Biochemist: The target is a histidine phosphatase family protein from Actinomycetota, possibly shown as one domain only: MRRLLVMRHGKSDWSTGMSDHDRPLNRRGIEAAKTMGRLLTEVGEAPDHVITSGATRAQTTAELARESGDWTAEMEVTDDLYGTGIDTVLSVVAGAPDVERLMIVGHEPVWSGLVAHLTGGAVAMKTATVAGIDLLVRDWEEAPLARSEMVFVLQPRHFAPVDP
The starting binder is a minibinder of 82 residues: MSIYNLSDEEFQELKKALEEIAQELAKYIDDEDVDKIIRKILRILIKLLGLDDIFEEEVKYVDPDDFGYFLDMIAEAYEEQR

The two are predicted to dock like this:
């Protein structure tokens, strides 16, 4: 059994005038990415490997989460997770290294579509949401045909820091 | 089965106009009424371009943060259809 973590990028900053691909995170998106990185470490769900869309908002989300969570995961950046359909995303997952917990970071609407395809569940993947899915497979190569189960959905707005 | 034959330039003009609308609407972050407006715009677009059977379920999950991303997906699919 393999665990796939499906993460949508954090909230972006529309004020920069950049292209969609290069639009950066806003302050809330930065904070959410850091929060989710720490949260996943605290609950024992830090990924062993990360594959992220090359879009700036996705790549920065992945980088901030890894840094904030102190993950040892290596990170792969690919535009195969940008502007592509579920079949391409599953091909990317199938090519992943032989790790137990894989994170992919990307975009709506494909992310909700992927979750529905794998689990039958309807989840709106708000920015910085992480869905945990168990794939009933021995190797990532089998992921496109996997039976799977939703195990959790985590969102940053429910984990704000406590101040004195 | 598209009933429109937009040139690449015409599609880019449409995409730019829709992105400007989405940027204005994004000022109302987390407003469900804004999301409904965006999804209605997208449903009209994919139907006019003959792409509704490819994207009809995916529209439900689009919000301002990936509106431009989804428009790029539509553009690519439209080019492949032509």
């Amino acid at each position: 059994m393999r665990r796939l973590l499906v993460m949508r990028h954090g909230k972006s900053d529309w004020s920069t005038g950049m292209s969609d691909h290069d639009r950066p995170l806003n302050r809330r998106g930065i904070e959410a990415a850091k929060t989710m990185g720490r949260l996943l470490t605290e609950v024992g769900e830090a990924p062993d490997h990360v594959i992220t869309s090359g879009a700036t908002r996705a790549q920065t989300t992945a980088e901030l989460a890894r840094e904030s969570g102190d993950w040892t995961a290596e990170m792969e950046v690919t535009d195969d997770l940008y502007g592509t359909g579920i079949d391409t995303v599953l091909s990317v997952v199938a090519g992943a290294p032989d790790v137990e917990r894989l994170m992919i970071v990307g975009h709506e609407p494909v992310w909700s579509g992927l979750v529905a395809h794998l689990t039958g569940g309807a989840v709106a993947m708000k920015t910085a949401t992480v869905a945990g899915i168990d794939l009933l497979v021995r190797d990532w190569e089998e992921a496109p045909l996997a039976r799977s189960e939703m195990v959790f959905v985590l969102q940053p707005r429910h984990f704000a820091p406590v101040d004195p | 089965m598209s009933i429109y034959n937009l040139s690449d330039e015409e599609f880019q003009e449409l995409k730019k106009a829709l992105e400007e609308i989405a940027q204005e609407l994004a000022k109302y972050i987390d407003d469900e009424d804004v999301d409904k407006i965006i999804r209605k715009i997208l449903r009209i677009l994919i139907k006019l371009l003959g792409l509704d059977d490819i994207f009809e379920e995916e529209v439900k999950y689009v919000d301002p943060d990936d509106f431009g991303y989804f428009l790029d997906m539509i553009a690519e699919a439209y080019e492949e259809q032509r």
Every structure and effect discussed here comes from a structure prediction model, the effects from its interface score, and no experiment has confirmed any of them. Round one combines D63K, in a loop, with F70W and M73Q, both in helix 4. What happens?

Structural biologist: The triple mutant is computed to be strongly unfavorable, so the starting design remains the baseline. There, the binder's Asp63 forms a salt bridge with the target's Arg8, Phe70 packs on Pro109, and Met73 packs on Gly83, Pro109 and Val110. The model cannot place the mutant reliably, so its new contacts are unknown. Lysine at 63 would set positive charge against Arg8, a likely problem, but the three mutations cannot be separated.

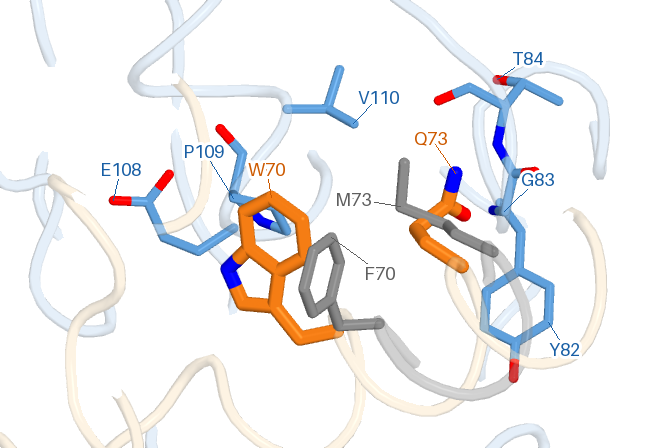
Close-up of F70W and M73Q, laid onto the earlier design's pose, with old side chains gray, new ones orange, and target residues including Gly83, Pro109 and Val110 blue. In every panel, a dashed line is a polar contact in that particular model; the text goes by what most predictions agree on, which may be fewer bonds.

Biochemist: Round two changes two neighboring loop residues, D65Q and D66Y. How does the pair fare?

Structural biologist: It is a far poorer predicted binder, and the baseline stands. Asp65 has a salt bridge with Lys11, side-chain hydrogen bonds to Ser12, and a hydrogen bond from its own backbone to Arg23. Asp66 bridges Arg8 and Arg57 and hydrogen-bonds to His9, His107 and the backbone of Glu108. No trustworthy pose replaces these. Both mutations remove a negative charge from a positively charged site, which probably hurts, though the share of each is unknown.

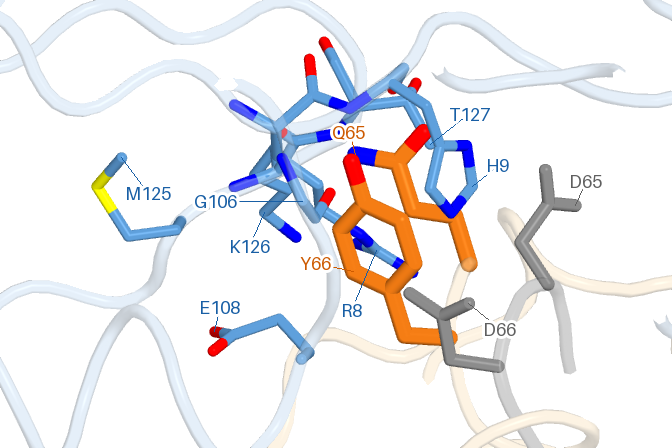
Close-up of D65Q and D66Y, laid onto the earlier design's pose, near target residues Arg8, His9, Glu108 and Thr127.

Biochemist: Round three joins E58D in helix 3, D65S in the loop and D72N in helix 4. What is the result?

Structural biologist: This combination is computed to be unfavorable, and the baseline is unchanged. In it, Glu58 packs on Pro109, Asp65 holds Lys11 and Ser12, and Asp72 hydrogen-bonds to Tyr82 while sitting close to Asp20, a like charge. The mutant's pose is too uncertain to read. Serine cannot keep the salt bridge to Lys11, a plausible part of the loss, but nothing here isolates it.

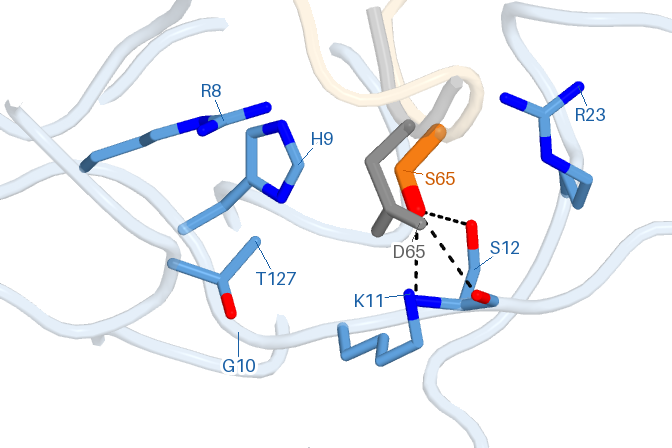
Close-up of D65S, near target residues Arg8, Lys11, Ser12, Arg23 and Thr127.

Biochemist: Round four is a single loop mutation, P64K. Does the prediction move?

Structural biologist: Yes, P64K is computed to be favorable and becomes the new baseline. Pro64 makes almost no contact with the target's Trp14. Lys64 packs on that ring and hydrogen-bonds to Trp14 through its own backbone. It also lies near Lys11, a like charge. The extra contact with Trp14 seems to outweigh that repulsion.

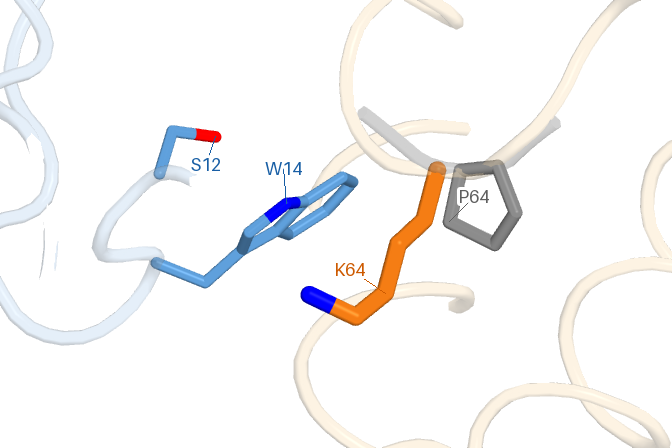
Close-up of P64K, near target residues Ser12 and Trp14.

Biochemist: Round five is E58L in helix 3, made on the Lys64 design. What does it do?

Structural biologist: Very little: the predicted binding is about level, and the baseline is kept. Glu58 and Leu58 both pack on Pro109. Elsewhere, Tyr69 gains a backbone hydrogen bond to Asp20 and Asp72 gains one to Tyr82, without a visible benefit. Charge at 58 appears to matter little, since either side chain can cover the proline.

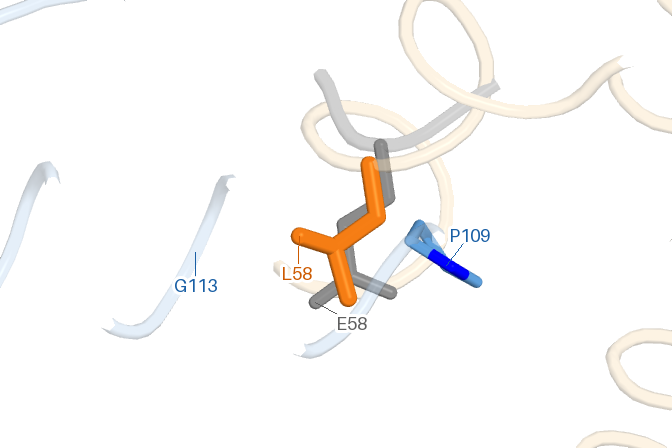
Close-up of E58L, near target residues Pro109 and Gly113.

Biochemist: Round six returns to the loop with D66T alone. What is its effect?

Structural biologist: D66T is computed to be strongly unfavorable, and the baseline stays. Asp66 has salt bridges to Arg8 and Arg57, plus hydrogen bonds to His9, His107 and the backbone of Glu108. The threonine variant has no dependable pose. Threonine is polar but uncharged, so it cannot pair with the two arginines; that is the likeliest reason, and here no other mutation confuses the picture.

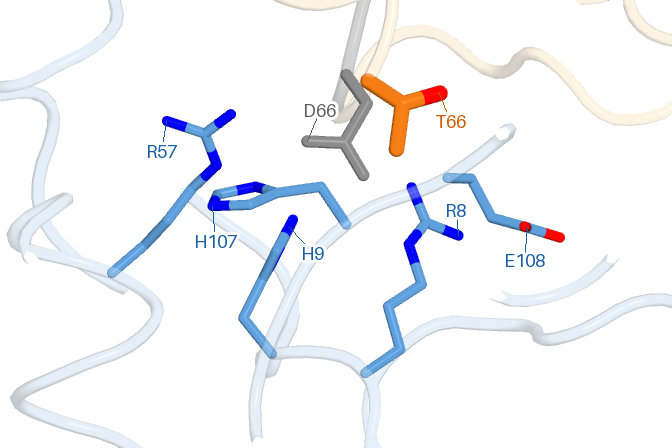
Close-up of D66T, laid onto the earlier design's pose, near target residues Arg8, His9, Arg57, His107 and Glu108.

Biochemist: Round seven pairs E58H with Y61G, both in helix 3. How do they score together?

Structural biologist: The pair is a poorer predicted binder, so the baseline does not change. His58 still packs on Pro109, as Glu58 does. Tyr61 packs on Pro109, Ser112 and Ala124, whereas Gly61 only grazes Glu108. The missing aromatic side chain is the more visible loss, although the two mutations are not tested apart.

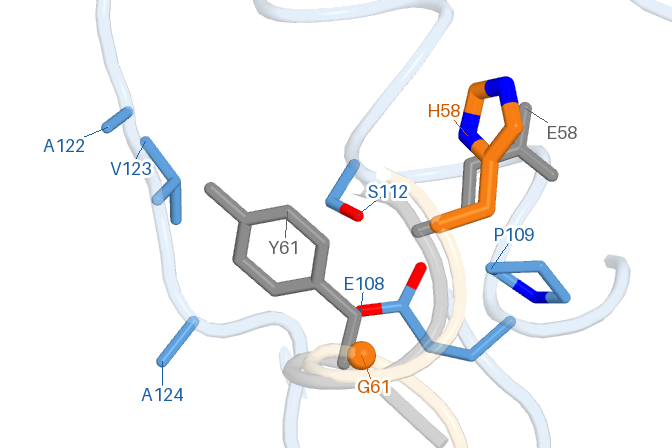
Close-up of E58H and Y61G, near target residues Pro109, Ser112 and Ala124.

Biochemist: Round eight combines D65E in the loop with Y69A in helix 4. Which way does it go?

Structural biologist: The double mutant is a better predicted binder and becomes the baseline. Glu65 keeps the hydrogen bonds to Ser12 and, through its backbone, to Arg23 and Arg57. Tyr69 packs broadly, from Tyr82 to Val110, and hydrogen-bonds to the backbone of Gly83 and Thr84; Ala69 packs only on Tyr82 and His107. Nearby, Met73 gains a backbone-to-backbone hydrogen bond with Gly83 and packs on Thr84, while Asp72 packs on Gly83. Ala22 loses its packing on Trp14, and Lys64 its backbone hydrogen bond there. These mixed changes do not clearly explain the gain, nor show which mutation brings it.

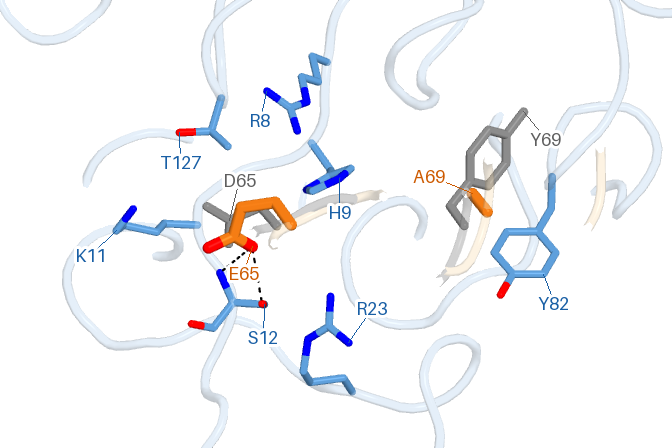
Close-up of D65E and Y69A, near target residues Lys11, Ser12, Arg23, Tyr82 and Thr127.

Biochemist: Round nine is E65K, a charge reversal at that loop position. What follows?

Structural biologist: E65K is a far poorer predicted binder, and the Glu65 design remains the baseline. Glu65 packs on Lys11, Ser12 and Thr127 and hydrogen-bonds to Ser12. With lysine, the model finds no reliable arrangement. A positive side chain facing Lys11, with Arg23 nearby, would be expected to repel.

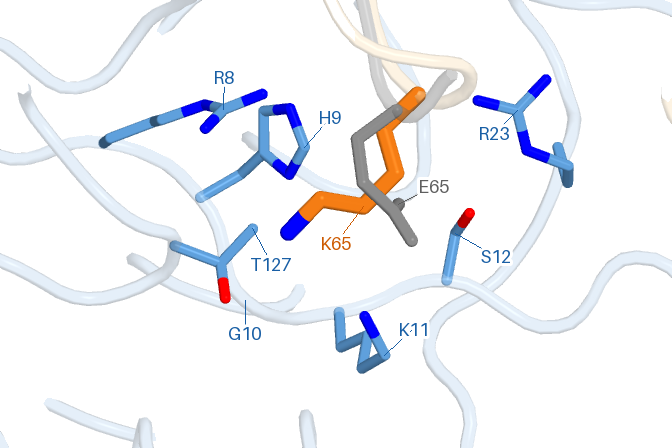
Close-up of E65K, laid onto the earlier design's pose, near target residues Lys11, Ser12, Arg23 and Thr127.

Biochemist: Round ten groups I3L near the start of the chain, Q23E in helix 1 and L42G in helix 2. Any effect?

Structural biologist: The three together leave the prediction essentially flat, and the baseline holds. Positions 3 and 42 have no steady target contact before or after. Gln23 hydrogen-bonds to the backbone of Trp14; Glu23 packs on Trp14 instead. Val62 loses its packing on Pro109 and Phe67 its packing on Trp14, yet no clear cost appears. The contacts don't say why.

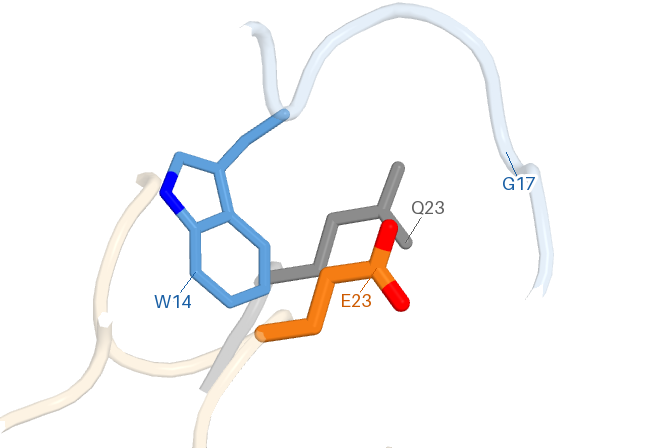
Close-up of Q23E, near target residues Trp14 and Gly17.

Biochemist: Round eleven is A26V in helix 1. What does the larger side chain do?

Structural biologist: A26V is computed to be favorable and is carried forward as the baseline. Ala26 has no steady target contact, whereas Val26 packs on Trp14. Gln23's hydrogen bond to the backbone of Trp14 and Phe67's packing on that residue both disappear. More nonpolar surface against the tryptophan is a reasonable explanation for the net gain.

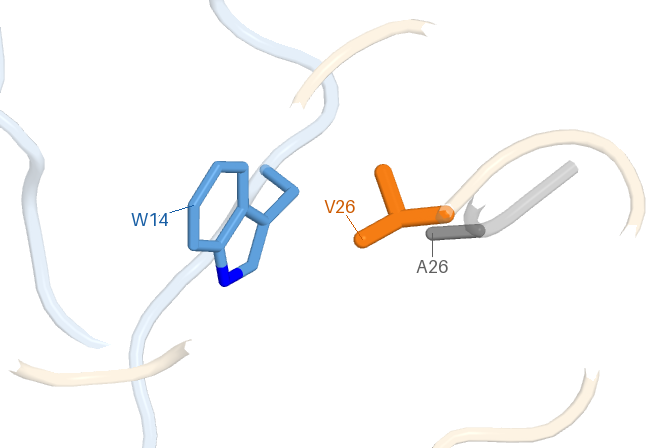
Close-up of A26V, near target residue Trp14.

Biochemist: Round twelve is E65D, restoring the original residue at 65 in the current design. Does it matter?

Structural biologist: Hardly: the two are predicted to bind about equally well, and Glu65 stays in the baseline. Asp65 packs on Lys11, hydrogen-bonds to Ser12 and Trp14, and keeps its backbone hydrogen bonds to Arg23 and Arg57. Both residues carry the same negative charge, which probably counts for more here than side-chain length.

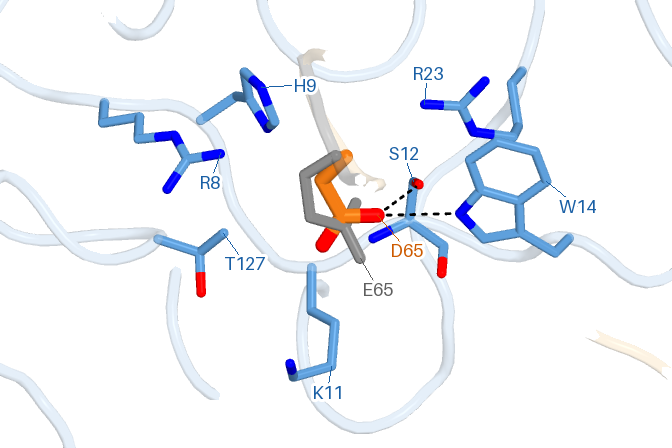
Close-up of E65D, near target residues Lys11, Ser12, Trp14 and Arg23.

Biochemist: Round thirteen is E58Q in helix 3. What changes?

Structural biologist: Nothing of note in the prediction, so the baseline remains. Gln58 packs on Pro109 just as Glu58 does. Like E58L, this suggests that contact with the proline doesn't depend on a charge at 58.

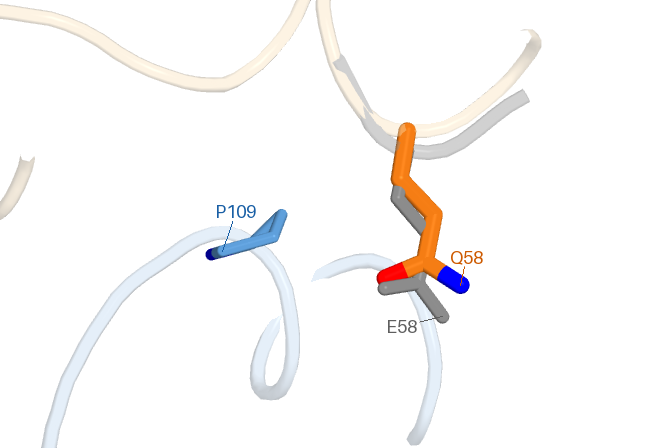
Close-up of E58Q, near target residue Pro109.

Biochemist: Round fourteen is F70M in helix 4. Can methionine stand in for the aromatic ring?

Structural biologist: It appears so, with a predicted effect close to neutral and the baseline retained. Phe70 and Met70 both pack on Pro109. Gln23 trades its packing on Trp14 for a hydrogen bond to that residue's backbone. Both side chains at 70 are large and nonpolar, which may be enough for this spot.

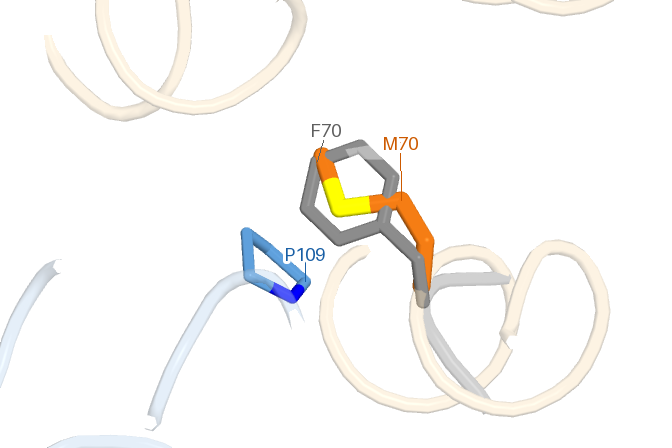
Close-up of F70M, near target residue Pro109.

Biochemist: Round fifteen takes D31V in helix 2 with E65A and D66Y in the loop. How does this trio do?

Structural biologist: It is computed to be strongly unfavorable, leaving the baseline in place. Asp31 has a salt bridge with Lys11, Glu65 hydrogen-bonds to Ser12, and Asp66 holds Arg8 and Arg57. The mutant cannot be placed with confidence. Three negative charges vanish near basic target residues, a probable cause as a group, but not one that can be divided among them.

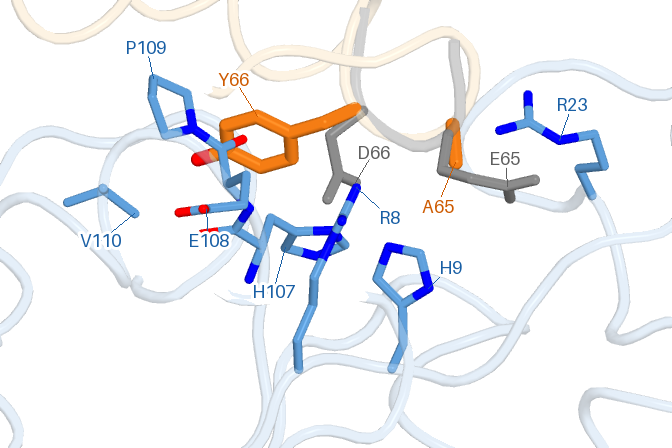
Close-up of E65A and D66Y, laid onto the earlier design's pose, near target residues Arg8, His9, Arg23 and His107.

Biochemist: Round sixteen combines F11M and E19M in helix 1 with E76N in helix 4. What is the outcome?

Structural biologist: The triple mutant is a better predicted binder and becomes the baseline. Position 11 has no steady target contact either way. Glu19 just reaches Asp20, while Met19 packs on Trp14 and Asp20. Glu76 has no steady contact, but Asn76 hydrogen-bonds to the backbone of Gly83. Removing a negative charge near Asp20 may help, though the gain belongs to the set.

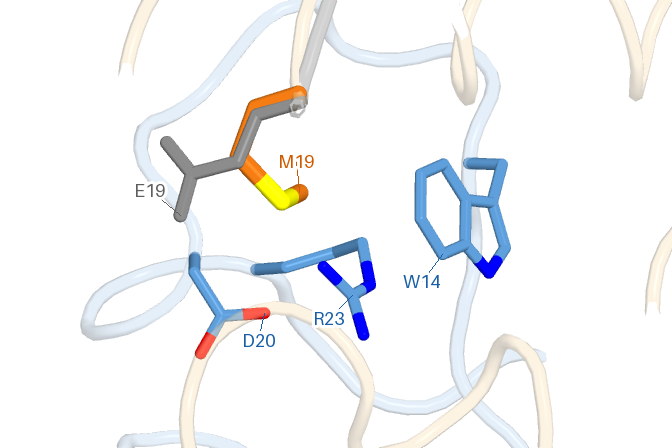
Close-up of E19M, near target residues Trp14, Asp20 and Arg23.

Biochemist: Round seventeen joins D66E in the loop with G68S and D72N in helix 4. How does it compare?

Structural biologist: It is a far poorer predicted binder, and the baseline is unaltered. Asp66 makes its usual salt bridges to Arg8 and Arg57, while Gly68 and Asp72 have only marginal contact with the target. The mutant's pose is unreliable. Glutamate keeps the charge but is longer, so a poor fit at 66 is possible; the other two mutations leave that unproven.

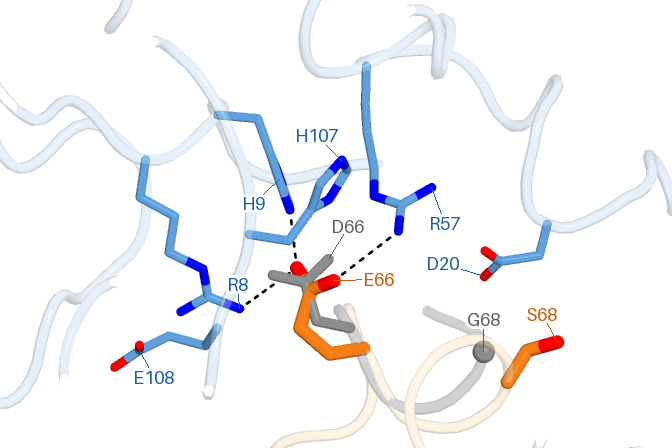
Close-up of D66E and G68S, near target residues Arg8, Asp20, Arg57 and His107.

Biochemist: Round eighteen is Q81S, near the end of helix 4. Does it register?

Structural biologist: Barely, if at all: the prediction is about unchanged and the baseline stays. Neither Gln81 nor Ser81 has a steady target contact, which fits the absence of an effect.

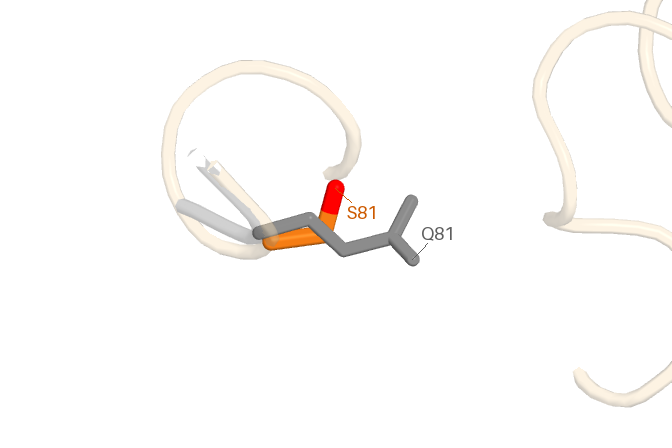
Close-up of Q81S, with no target residue close enough to be drawn.

Biochemist: Which design is the overall best, then?

Structural biologist: The round sixteen design, carrying F11M, E19M, A26V, P64K, D65E, Y69A and E76N. It is a far better predicted binder than the start, with a confidently modelled interface: MSIYNLSDEEMQELKKALMEIAQELVKYIDDEDVDKIIRKILRILIKLLGLDDIFEEEVKYVDKEDFGAFLDMIANAYEEQR

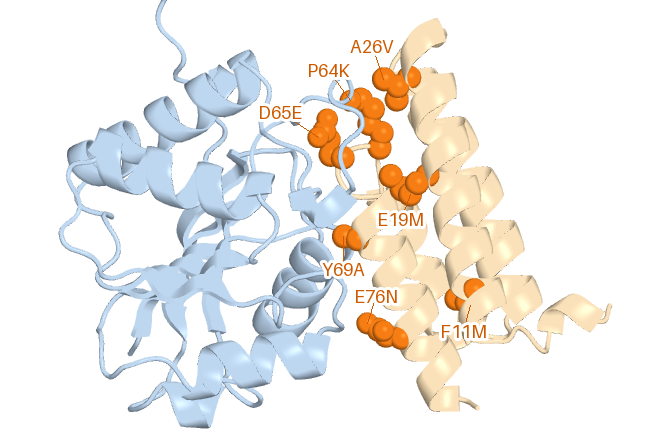
The whole final complex, target pale blue and binder pale orange, with the side chains that differ from the start as orange spheres.

Biochemist: What does this target want from a binder?

Structural biologist: The predictions favor negative charge in the loop, facing the target's basic residues. Asp66, between Arg8 and Arg57, is the clearest case: threonine alone is very costly, and the sets containing tyrosine or glutamate also fail. Position 65 accepts aspartate or glutamate but not lysine; glutamine, serine and alanine appear only in losing combinations. Asp63 pairs with Arg8 and is best kept, though its mutation is never isolated.

Around Trp14, added contact is favored: Lys64 and Val26 each help alone, and Met19 arrives in a winning set. Around Pro109, the need is for coverage. Position 58 tolerates glutamate, leucine or glutamine, and position 70 phenylalanine or methionine. Tyr61 looks worth keeping, with the doubt that its loss is tested only alongside E58H. Alanine is acceptable at 69 in the improved design, so a large side chain isn't essential there.

What to avoid is losing or reversing the loop's negative charges. Changes with no target contact, like Q81S, offer little to gain.